# Mutating an antibody Fv against an Lrp family regulator

The target is a DNA-binding Lrp family transcriptional regulator from Thermocatellispora tengchongensis.

Target sequence: MERDHDPTGWTFLTRHARALILIHRDPHIRIRDLATAMGTTERTAQNIVADLTADGYLTRLRTGRRTTYLIDSTKSLRYPPAAPLPVSVLLEVLAASAPQAITPAARPSAPML

Starting Fv, numbered sequentially along each chain: VH: EVQLVQSGAEVKKPGESLKISCKGSGYSFTLHFIGWVRQMPGKGLEWMGMIFPFASYTRYSPSFQGQVTISADKSITTAYLQWSSLKASDTAMYYCARLLAYDGGLIVDPWGQGTLVTVSS VL: DIVMTQTPLSSPVTLGQPASISCRSSQSLLERFGVNALSWLQQRPGQPPRLLIYKASDRFSGVPDRFSGSGAGTDFTLKISRVEAEDVGVYYCMQLKEDPITFGGGTKVEIK

Here is the predicted structure of the unmutated complex.
């Protein structure tokens, strides 16, 4: 079962925006931990990372058996009215201002599905 | 203009400690990695490690793990490279450089001007 | 670690003539979507390194068009179409596919 729901039934930020914020806070984040923090499945988290990478918002550096992600913060947001604004606006305002929402959870000893 | 400005040259004796600095300006310091590169006299370039200042996420190349400390102070947009006990073999030019995503790839730009460290008995 | 091997070690060139520098990696530098994680740097005497080429073939801002990069996978080439006096220095290839980031041994370009 996906954990992609909010008790209120909706959120202000898309999953792609939340993924960027979480990656900015932990550029070495594992897909399973990203999925947990987003309240979604690993498959969905992988697809979101793939979307961001395909469109040039993320670039990868392989670090051992895991990946370190780098964000191109100069790219424009994909929201047409805000398209002149770079991703850096999102990160500078939101990644610094909500640390408790992004605090890494303890890693479970068993897979979560 | 995006710049990395490094601290001045150092002349030290073996066993002394040292901390050199790299101050970034003209960009948001916490959005990019800072890497450190060693160039021994007459030799090529060696990647020492890097830090992502926002998260304090730090990685070291294996040959430098345990030999140096990489750190950053976000409040003054400065990265550091530090030795607890210098050796004569630490004599080298040390560069900082910004590692970032750019145009669908990765680049290292700009580079600091370098800090010459001379360790002699 | 990805080993980067450059040839030649030294390239003395008559002014106005071309230079060609080879770089070979121990593993493919090809990433998803056709990107090769290979950069070329120039280090003029007494100066820090300077980015010339990224993604194997893309010229960085402010770099003259006499510099061109080509290659894919494990084999890469930097060409200078007509060497000028200001091109004297050491050229390095650099892989950015995996940590630790690694460099070629350098190629010294000099005017003979």
């Amino acid at each position: 079962m996906e954990r992609d729901h909010d008790p209120t039934g909706w959120t202000f930020l898309t999953r792609h925006a939340r993924a960027l914020i979480l990656i900015h806070r932990d550029p070495h984040i594992r897909i399973r931990d990203l999925a947990t923090a987003m309240g979604t499945t690993e498959r969905t988290a992988q697809n979101i990372v793939a979307d961001l990478t395909a469109d040039g918002y993320l670039t990868r550096l392989r670090t051992g058996r895991r990946t370190t992600y780098l964000i191109d913060s100069t790219k424009s947001l994909r929201y047409p009215p805000a398209a002149p604004l770079p991703v850096s606006v999102l990160l500078e305002v939101l990644a610094a201002s909500a640390p408790q929402a992004i605090t890494p959870a303890a890693r479970p000893s068993a897979p979560m599905l | 203009e995006v710049q990395l400005v490094q601290s001045g040259a150092e002349v030290k004796k073996p066993g002394e400690s040292l901390k050199i600095s790299c101050k970034g300006s003209g960009y948001s310091f916490t959005l990019h990695f800072i890497g450190w590169v060693r160039q021994m006299p007459g030799k090529g370039l060696e990647w020492m490690g890097m830090i992502f200042p926002f998260a304090s996420y730090t990685r070291y190349s294996p040959s430098f793990q345990g030999q140096v400390t990489i750190s950053a102070d976000k409040s003054i947009t400065t990265a550091y490279l530090q030795w607890s006990s210098l050796k004569a073999s630490d004599t080298a030019m040390y560069y900082c450089a910004r590692l970032l995503a750019y145009d669908g790839g990765l680049i290292v730009d700009p580079w600091g001007q370098g800090t010459l460290v001379t360790v002699s008995s | 670690d990805i080993v980067m091997t450059q040839t030649p070690l030294s390239s003395p060139v008559t002014l106005g003539q071309p230079a060609s520098i080879s770089c070979r990696s121990s593993q493919s530098l090809l990433e998803r979507f056709g990107v090769n994680a290979l950069s070329w740097l120039q280090q003029r005497p007494g100066q820090p390194p300077r980015l010339l080429i990224y993604k194997a073939s893309d010229r960085f801002s402010g770099v003259p068009d006499r510099f061109s990069g080509s290659g894919a996978g494990t084999d890469f080439t930097l060409k200078i179409s007509r060497v000028e006096a200001e091109d004297v220095g050491v050229y390095y290839c650099m892989q950015l596919k995996e940590d630790p980031i690694t460099f070629g041994g350098g190629t010294k370009v000099e005017i003979k």

All structures and binding effects described here are predicted by computation, and none has been measured.

## Heavy-chain p.Leu31Asp/p.Leu106Arg

What happens when two leucines become charged, in heavy-chain p.Leu31Asp/p.Leu106Arg? The mutant ranks far lower than the starting design, which remains the incumbent.

Leu31 in CDR-H1 originally rests against target Ser88, Leu91 and Glu92, and Leu106 in CDR-H3 against target Thr59, Leu61 and Leu70. The mutant cannot be placed reliably on the target. Burying charge beside target leucines is probably costly, though neither mutation is tested alone.

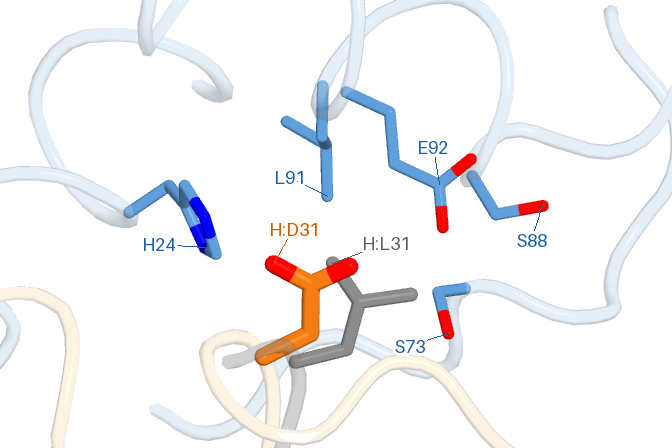
Heavy-chain p.Leu31Asp is overlaid on the incumbent's pose near target Ser88, Leu91 and Glu92, with the old side chain gray, the new one orange and target residues blue. Only one of the repeated predictions is pictured each time, with dashes for its possible hydrogen bonds; some don't hold up in repeat predictions, and the text doesn't count them.

## Heavy-chain p.Ala55Leu/light-chain p.Phe33Tyr

How does heavy-chain p.Ala55Leu/light-chain p.Phe33Tyr fare? It is predicted to bind much more weakly and is dropped.

In the incumbent, Ala55 in CDR-H2 grazes target Arg25 and Pro27, while Phe33 in CDR-L1 lies on the target's helical Thr53 and Ala54. With no dependable model of the mutant complex, either the added bulk or the new hydroxyl could be responsible.

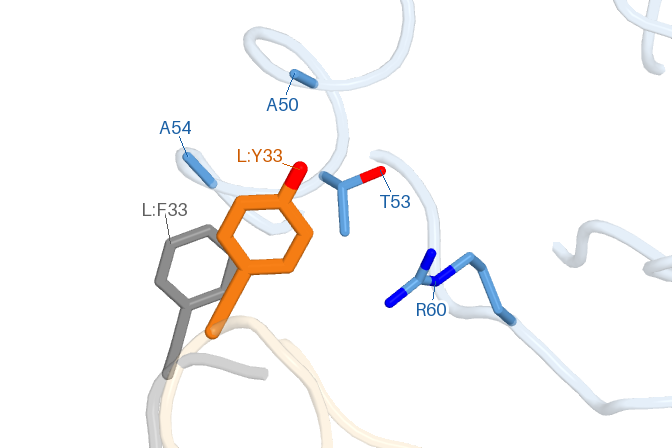
Light-chain p.Phe33Tyr appears with target Thr53, Ala54 and Arg60.

## Heavy-chain p.Leu99Val

Does the shorter side chain of heavy-chain p.Leu99Val matter? Here it is expected to hurt badly, so the incumbent stays.

Leu99 in CDR-H3 meets Leu70 on a target strand. Valine's shorter reach may weaken a contact that this particular design relies on, but the mutant's placement is too uncertain to tell.

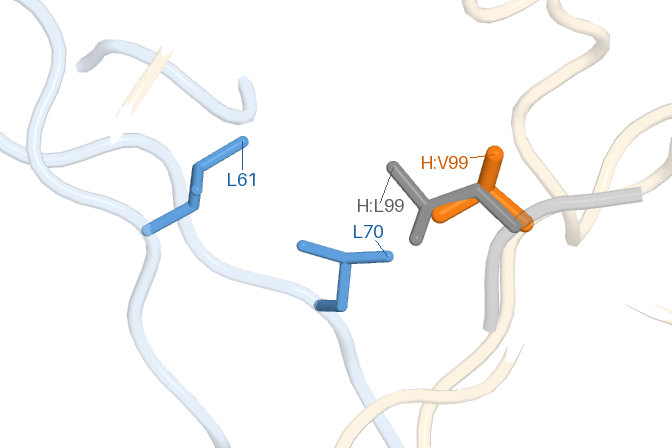
Heavy-chain p.Leu99Val is shown beside target Leu61 and Leu70.

## Heavy-chain p.Ser28Tyr/p.Leu99Gln

What should we expect of heavy-chain p.Ser28Tyr/p.Leu99Gln? The modelled interface deteriorates sharply, and neither mutation is kept.

The incumbent's Ser28 in CDR-H1 hydrogen-bonds to target Glu92. Tyrosine may not fit that geometry, and glutamine would bring a polar amide toward target Leu70. No trustworthy pose emerges to separate these explanations.

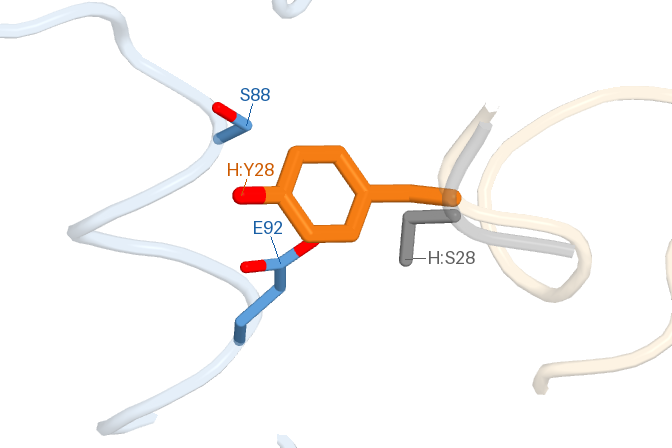
Heavy-chain p.Ser28Tyr is superposed on the incumbent's pose near target Ser88 and Glu92.

## Heavy-chain p.Ala101Leu

What does more hydrophobic surface do, in heavy-chain p.Ala101Leu? It is predicted to destabilize the complex severely, so alanine stays.

Ala101 in CDR-H3 nestles against target Leu70, Ile71 and Asp72. The mutant finds no convincing position, which suggests room for a methyl group and little more.

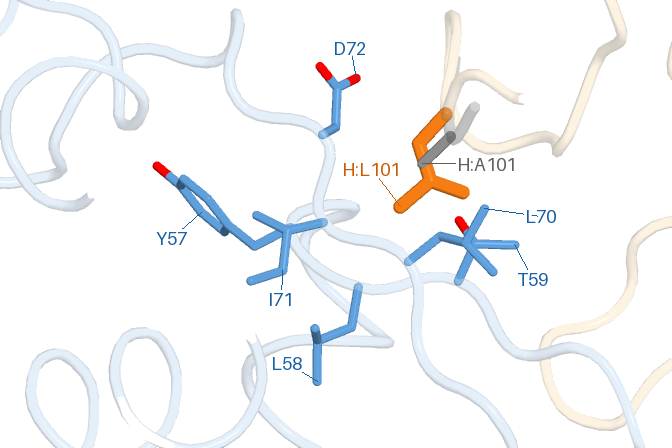
Heavy-chain p.Ala101Leu is laid onto the incumbent's pose by target Leu70, Ile71 and Asp72.

## Heavy-chain p.His32Tyr/p.Phe54Leu

Where does heavy-chain p.His32Tyr/p.Phe54Leu land? It ranks far lower and is set aside.

His32 in CDR-H1 only brushes target Ser73, whereas Phe54 in CDR-H2 spreads across the target's helical His24, Arg25, Ala95 and Ala96. Leucine may cover that patch poorly, but the mutant's contacts are uncertain and tyrosine could share the blame.

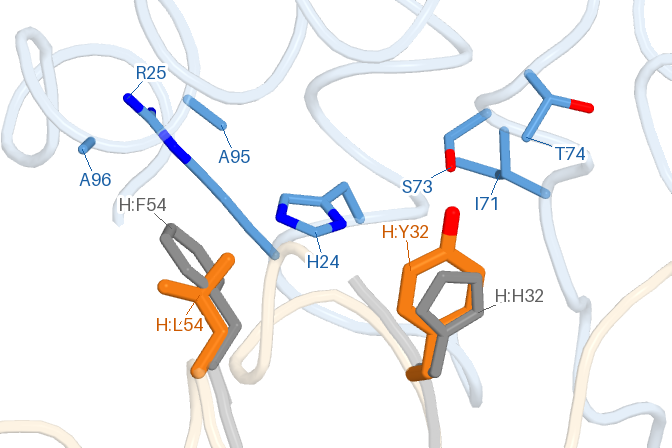
Heavy-chain p.His32Tyr/p.Phe54Leu is overlaid on the incumbent's pose with target His24, Arg25, Ser73, Ala95 and Ala96.

## Heavy-chain p.Leu31Ser/p.Phe33Trp/light-chain p.Phe33Tyr

What comes of heavy-chain p.Leu31Ser/p.Phe33Trp together with light-chain p.Phe33Tyr? Much weaker binding is predicted, with no settled pose, and the incumbent holds.

Heavy-chain Phe33 in CDR-H1 sits against target Pro27, Thr68 and Leu70, where tryptophan may be too large. Serine would offer target Leu91 less surface than leucine does. The light-chain tyrosine, near target Thr53 and Ala54, again accompanies a loss without being isolated.

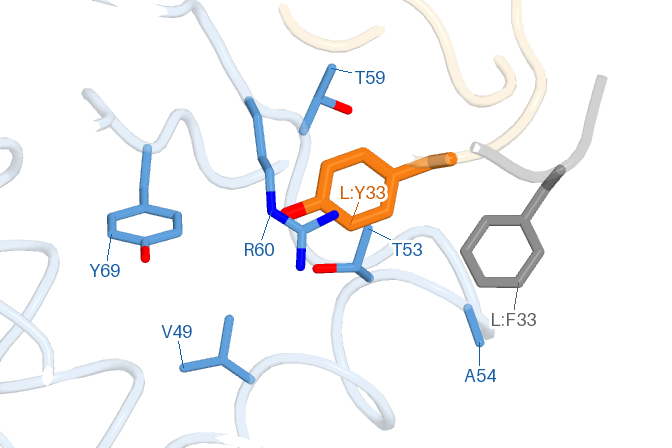
Light-chain p.Phe33Tyr is superposed on the incumbent's pose near target Thr53, Ala54 and Arg60.

## Heavy-chain p.Ala101Arg

Would a positive charge, through heavy-chain p.Ala101Arg, help or hurt? It is expected to hurt greatly and is discarded.

Target Asp72 is a possible partner for arginine, yet no reliable complex results. Since leucine also fares badly here, size is the likelier common cause.

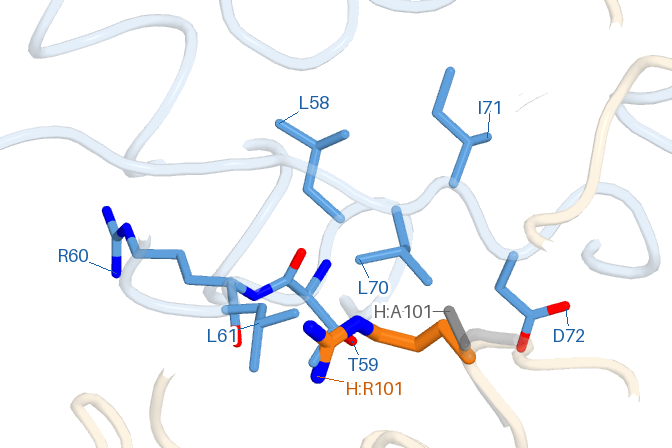
Heavy-chain p.Ala101Arg is laid onto the incumbent's pose near target Thr59, Leu70 and Asp72.

## Light-chain p.Val35Ile

How much can one extra carbon do, in light-chain p.Val35Ile? The mutant ranks far higher and becomes the incumbent.

Neither side chain at this CDR-L1 position touches the target consistently. The new feature elsewhere, light-chain Lys97 lying near target Arg62, should be repulsive, so the contacts do not explain the gain. Isoleucine might support the loop's shape.

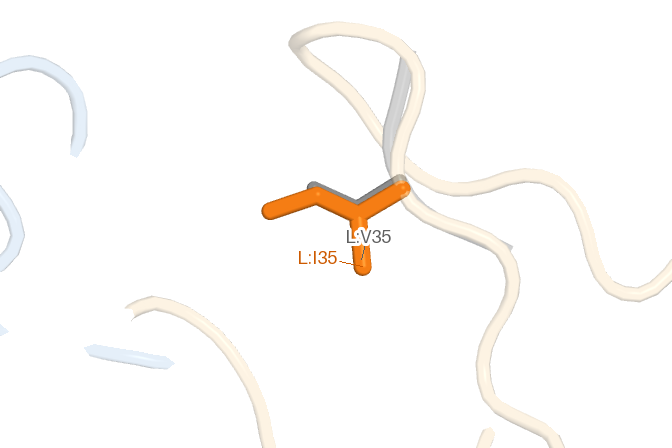
Light-chain p.Val35Ile is shown, with no target residue close enough to draw.

## Heavy-chain p.Leu106Tyr/light-chain p.Arg32Asp

What follows from heavy-chain p.Leu106Tyr/light-chain p.Arg32Asp? The pair is predicted to destabilize the complex strongly and is not retained.

Arg32 in CDR-L1 lies near target Arg60, so reversing its charge looks attractive. Tyrosine, however, may fit poorly where Leu106 meets target Thr59, Leu61 and Leu70. The mutant has no clear placement, and either mutation could be at fault.

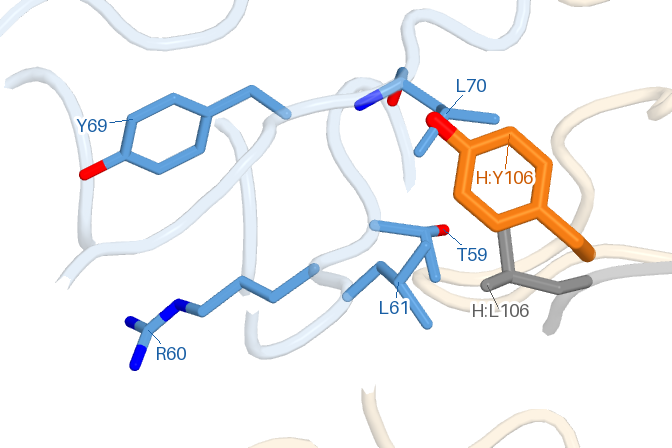
Heavy-chain p.Leu106Tyr is overlaid on the incumbent's pose beside target Thr59, Leu61 and Leu70.

## Heavy-chain p.Leu99Val/light-chain p.Glu98Ile

How does the incumbent respond to heavy-chain p.Leu99Val/light-chain p.Glu98Ile? Predicted binding is about the same, and neither mutation is adopted.

Val99 now only skims target Leu70. Ile98 in CDR-L3 still leans on target Arg62 but loses glutamate's salt bridge, while the like-charge approach of light-chain Lys97 to that arginine disappears. The earlier penalty for valine thus seems to depend on context, perhaps on light-chain Ile35 or Ile98.

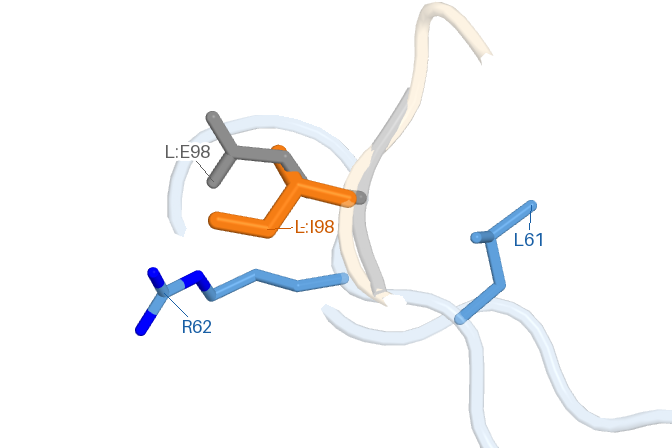
Light-chain p.Glu98Ile appears with target Leu61 and Arg62.

## Heavy-chain p.Ala55Ser

Does the hydroxyl added by heavy-chain p.Ala55Ser make a difference? The mutant is predicted to bind more tightly and takes over as incumbent.

Serine touches target Arg25 and Pro27 as lightly as alanine does, leaving the gain unexplained by contacts. A small polar residue may simply suit this edge of the interface.

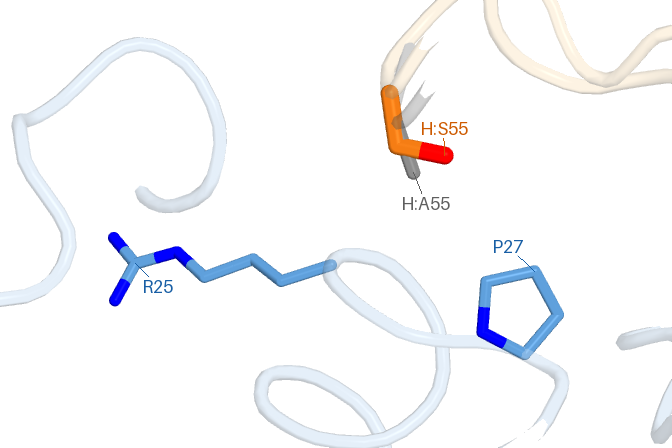
Heavy-chain p.Ala55Ser is shown near target Arg25 and Pro27.

## Heavy-chain p.Gly104Arg

What happens when heavy-chain p.Gly104Arg adds a long side chain to CDR-H3? The ranking hardly moves, so the incumbent keeps glycine.

Gly104 scarcely reaches target Thr59. Arginine hydrogen-bonds to the backbone of target Ala54 and lies against Asp55 and Gly56. However, heavy-chain Asp103 loses its backbone hydrogen bond to target Asp72, which may cancel the benefit.

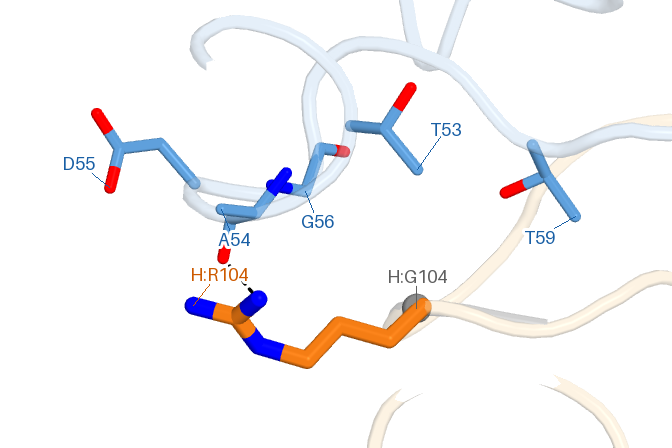
Heavy-chain p.Gly104Arg is drawn with target Ala54, Asp55, Gly56 and Thr59.

## Heavy-chain p.Leu100Arg/p.Gly104Arg

And with two arginines, in heavy-chain p.Leu100Arg/p.Gly104Arg? The modelled interface improves, and both join the incumbent.

Where Leu100 merely brushes target Leu70, Arg100 forms a salt bridge with target Asp72 and a hydrogen bond to Thr74. Arg104 repeats its contacts, and heavy-chain His32 gains a hydrogen bond to target Ser73. Because p.Gly104Arg alone changes little, Arg100 probably drives the gain, by itself or in cooperation with Arg104.

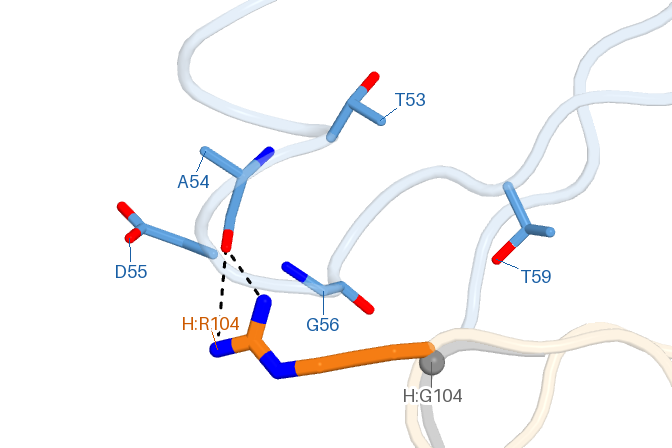
Heavy-chain p.Gly104Arg is shown in the double mutant beside target Ala54, Asp55 and Gly56.

## Heavy-chain p.Phe52Asp/light-chain p.Phe33Glu/p.Lys97Leu

What is the effect of heavy-chain p.Phe52Asp with light-chain p.Phe33Glu/p.Lys97Leu? Together they are predicted to stabilize the complex, and all are kept.

Asp52 in CDR-H2 retains phenylalanine's contact with target Pro27 but gives up His24. Light-chain Glu33 stays on target Thr53, leaves Ala54 and gains a salt bridge with Arg60. Leu97 in CDR-L3 preserves the backbone hydrogen bond with target Arg62 while removing a like charge. Better charge matching plausibly outweighs the lost packing, though no single mutation can be credited.

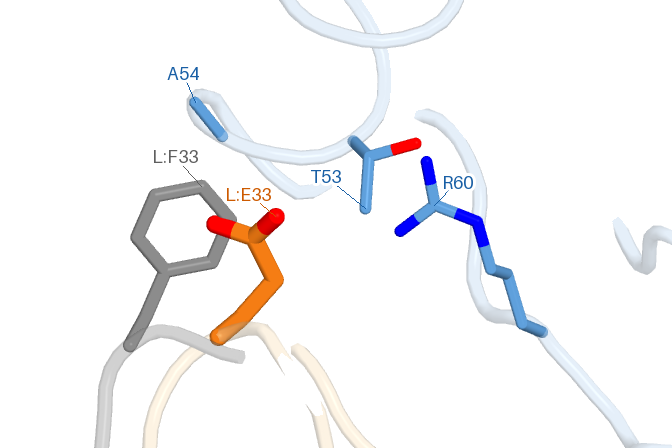
Light-chain p.Phe33Glu appears with target Thr53, Ala54 and Arg60.

## What this target wants from a binder

This last mutant is the best overall and ranks far higher than the start. It carries heavy-chain p.Phe52Asp/p.Ala55Ser/p.Leu100Arg/p.Gly104Arg and light-chain p.Phe33Glu/p.Val35Ile/p.Lys97Leu, and its interface is modelled with confidence.

Final sequence: VH: EVQLVQSGAEVKKPGESLKISCKGSGYSFTLHFIGWVRQMPGKGLEWMGMIDPFSSYTRYSPSFQGQVTISADKSITTAYLQWSSLKASDTAMYYCARLRAYDRGLIVDPWGQGTLVTVSS VL: DIVMTQTPLSSPVTLGQPASISCRSSQSLLEREGINALSWLQQRPGQPPRLLIYKASDRFSGVPDRFSGSGAGTDFTLKISRVEAEDVGVYYCMQLLEDPITFGGGTKVEIK

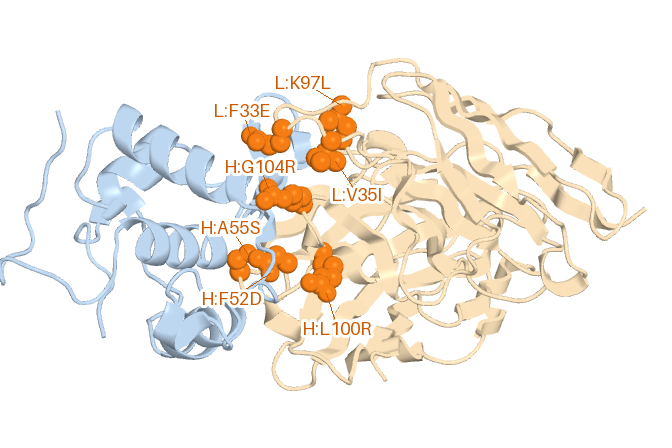
The whole final complex shows the target in pale blue and the binder in pale orange, with side chains that differ from the start as orange spheres.

The predictions favor a nonpolar core over target Leu61 and Leu70, built from heavy-chain Phe33, Met50, Leu99, Leu106 and a small Ala101. Heavy-chain Leu31 and Phe54 cover target helices, and Tyr57 adds packing and a hydrogen bond at target Thr68.

Around that core they favor complementary charge: heavy-chain Arg100 facing target Asp72 and, as part of a combination, acidic light-chain Glu33 facing target Arg60 with uncharged Leu97 beside target Arg62. Light-chain positions 97 and 99 hold that arginine's backbone through their own. Light-chain Ile35 and heavy-chain Ser55 are also expected to help, despite little or no direct contact.

The predictions argue most directly against bulk at heavy-chain 101, and show that shortening heavy-chain Leu99 is risky in some backgrounds. On the weaker evidence of combined mutations, they also discourage polar replacements for heavy-chain Leu31, charged or aromatic ones for Leu106, and removing the ring of Phe54.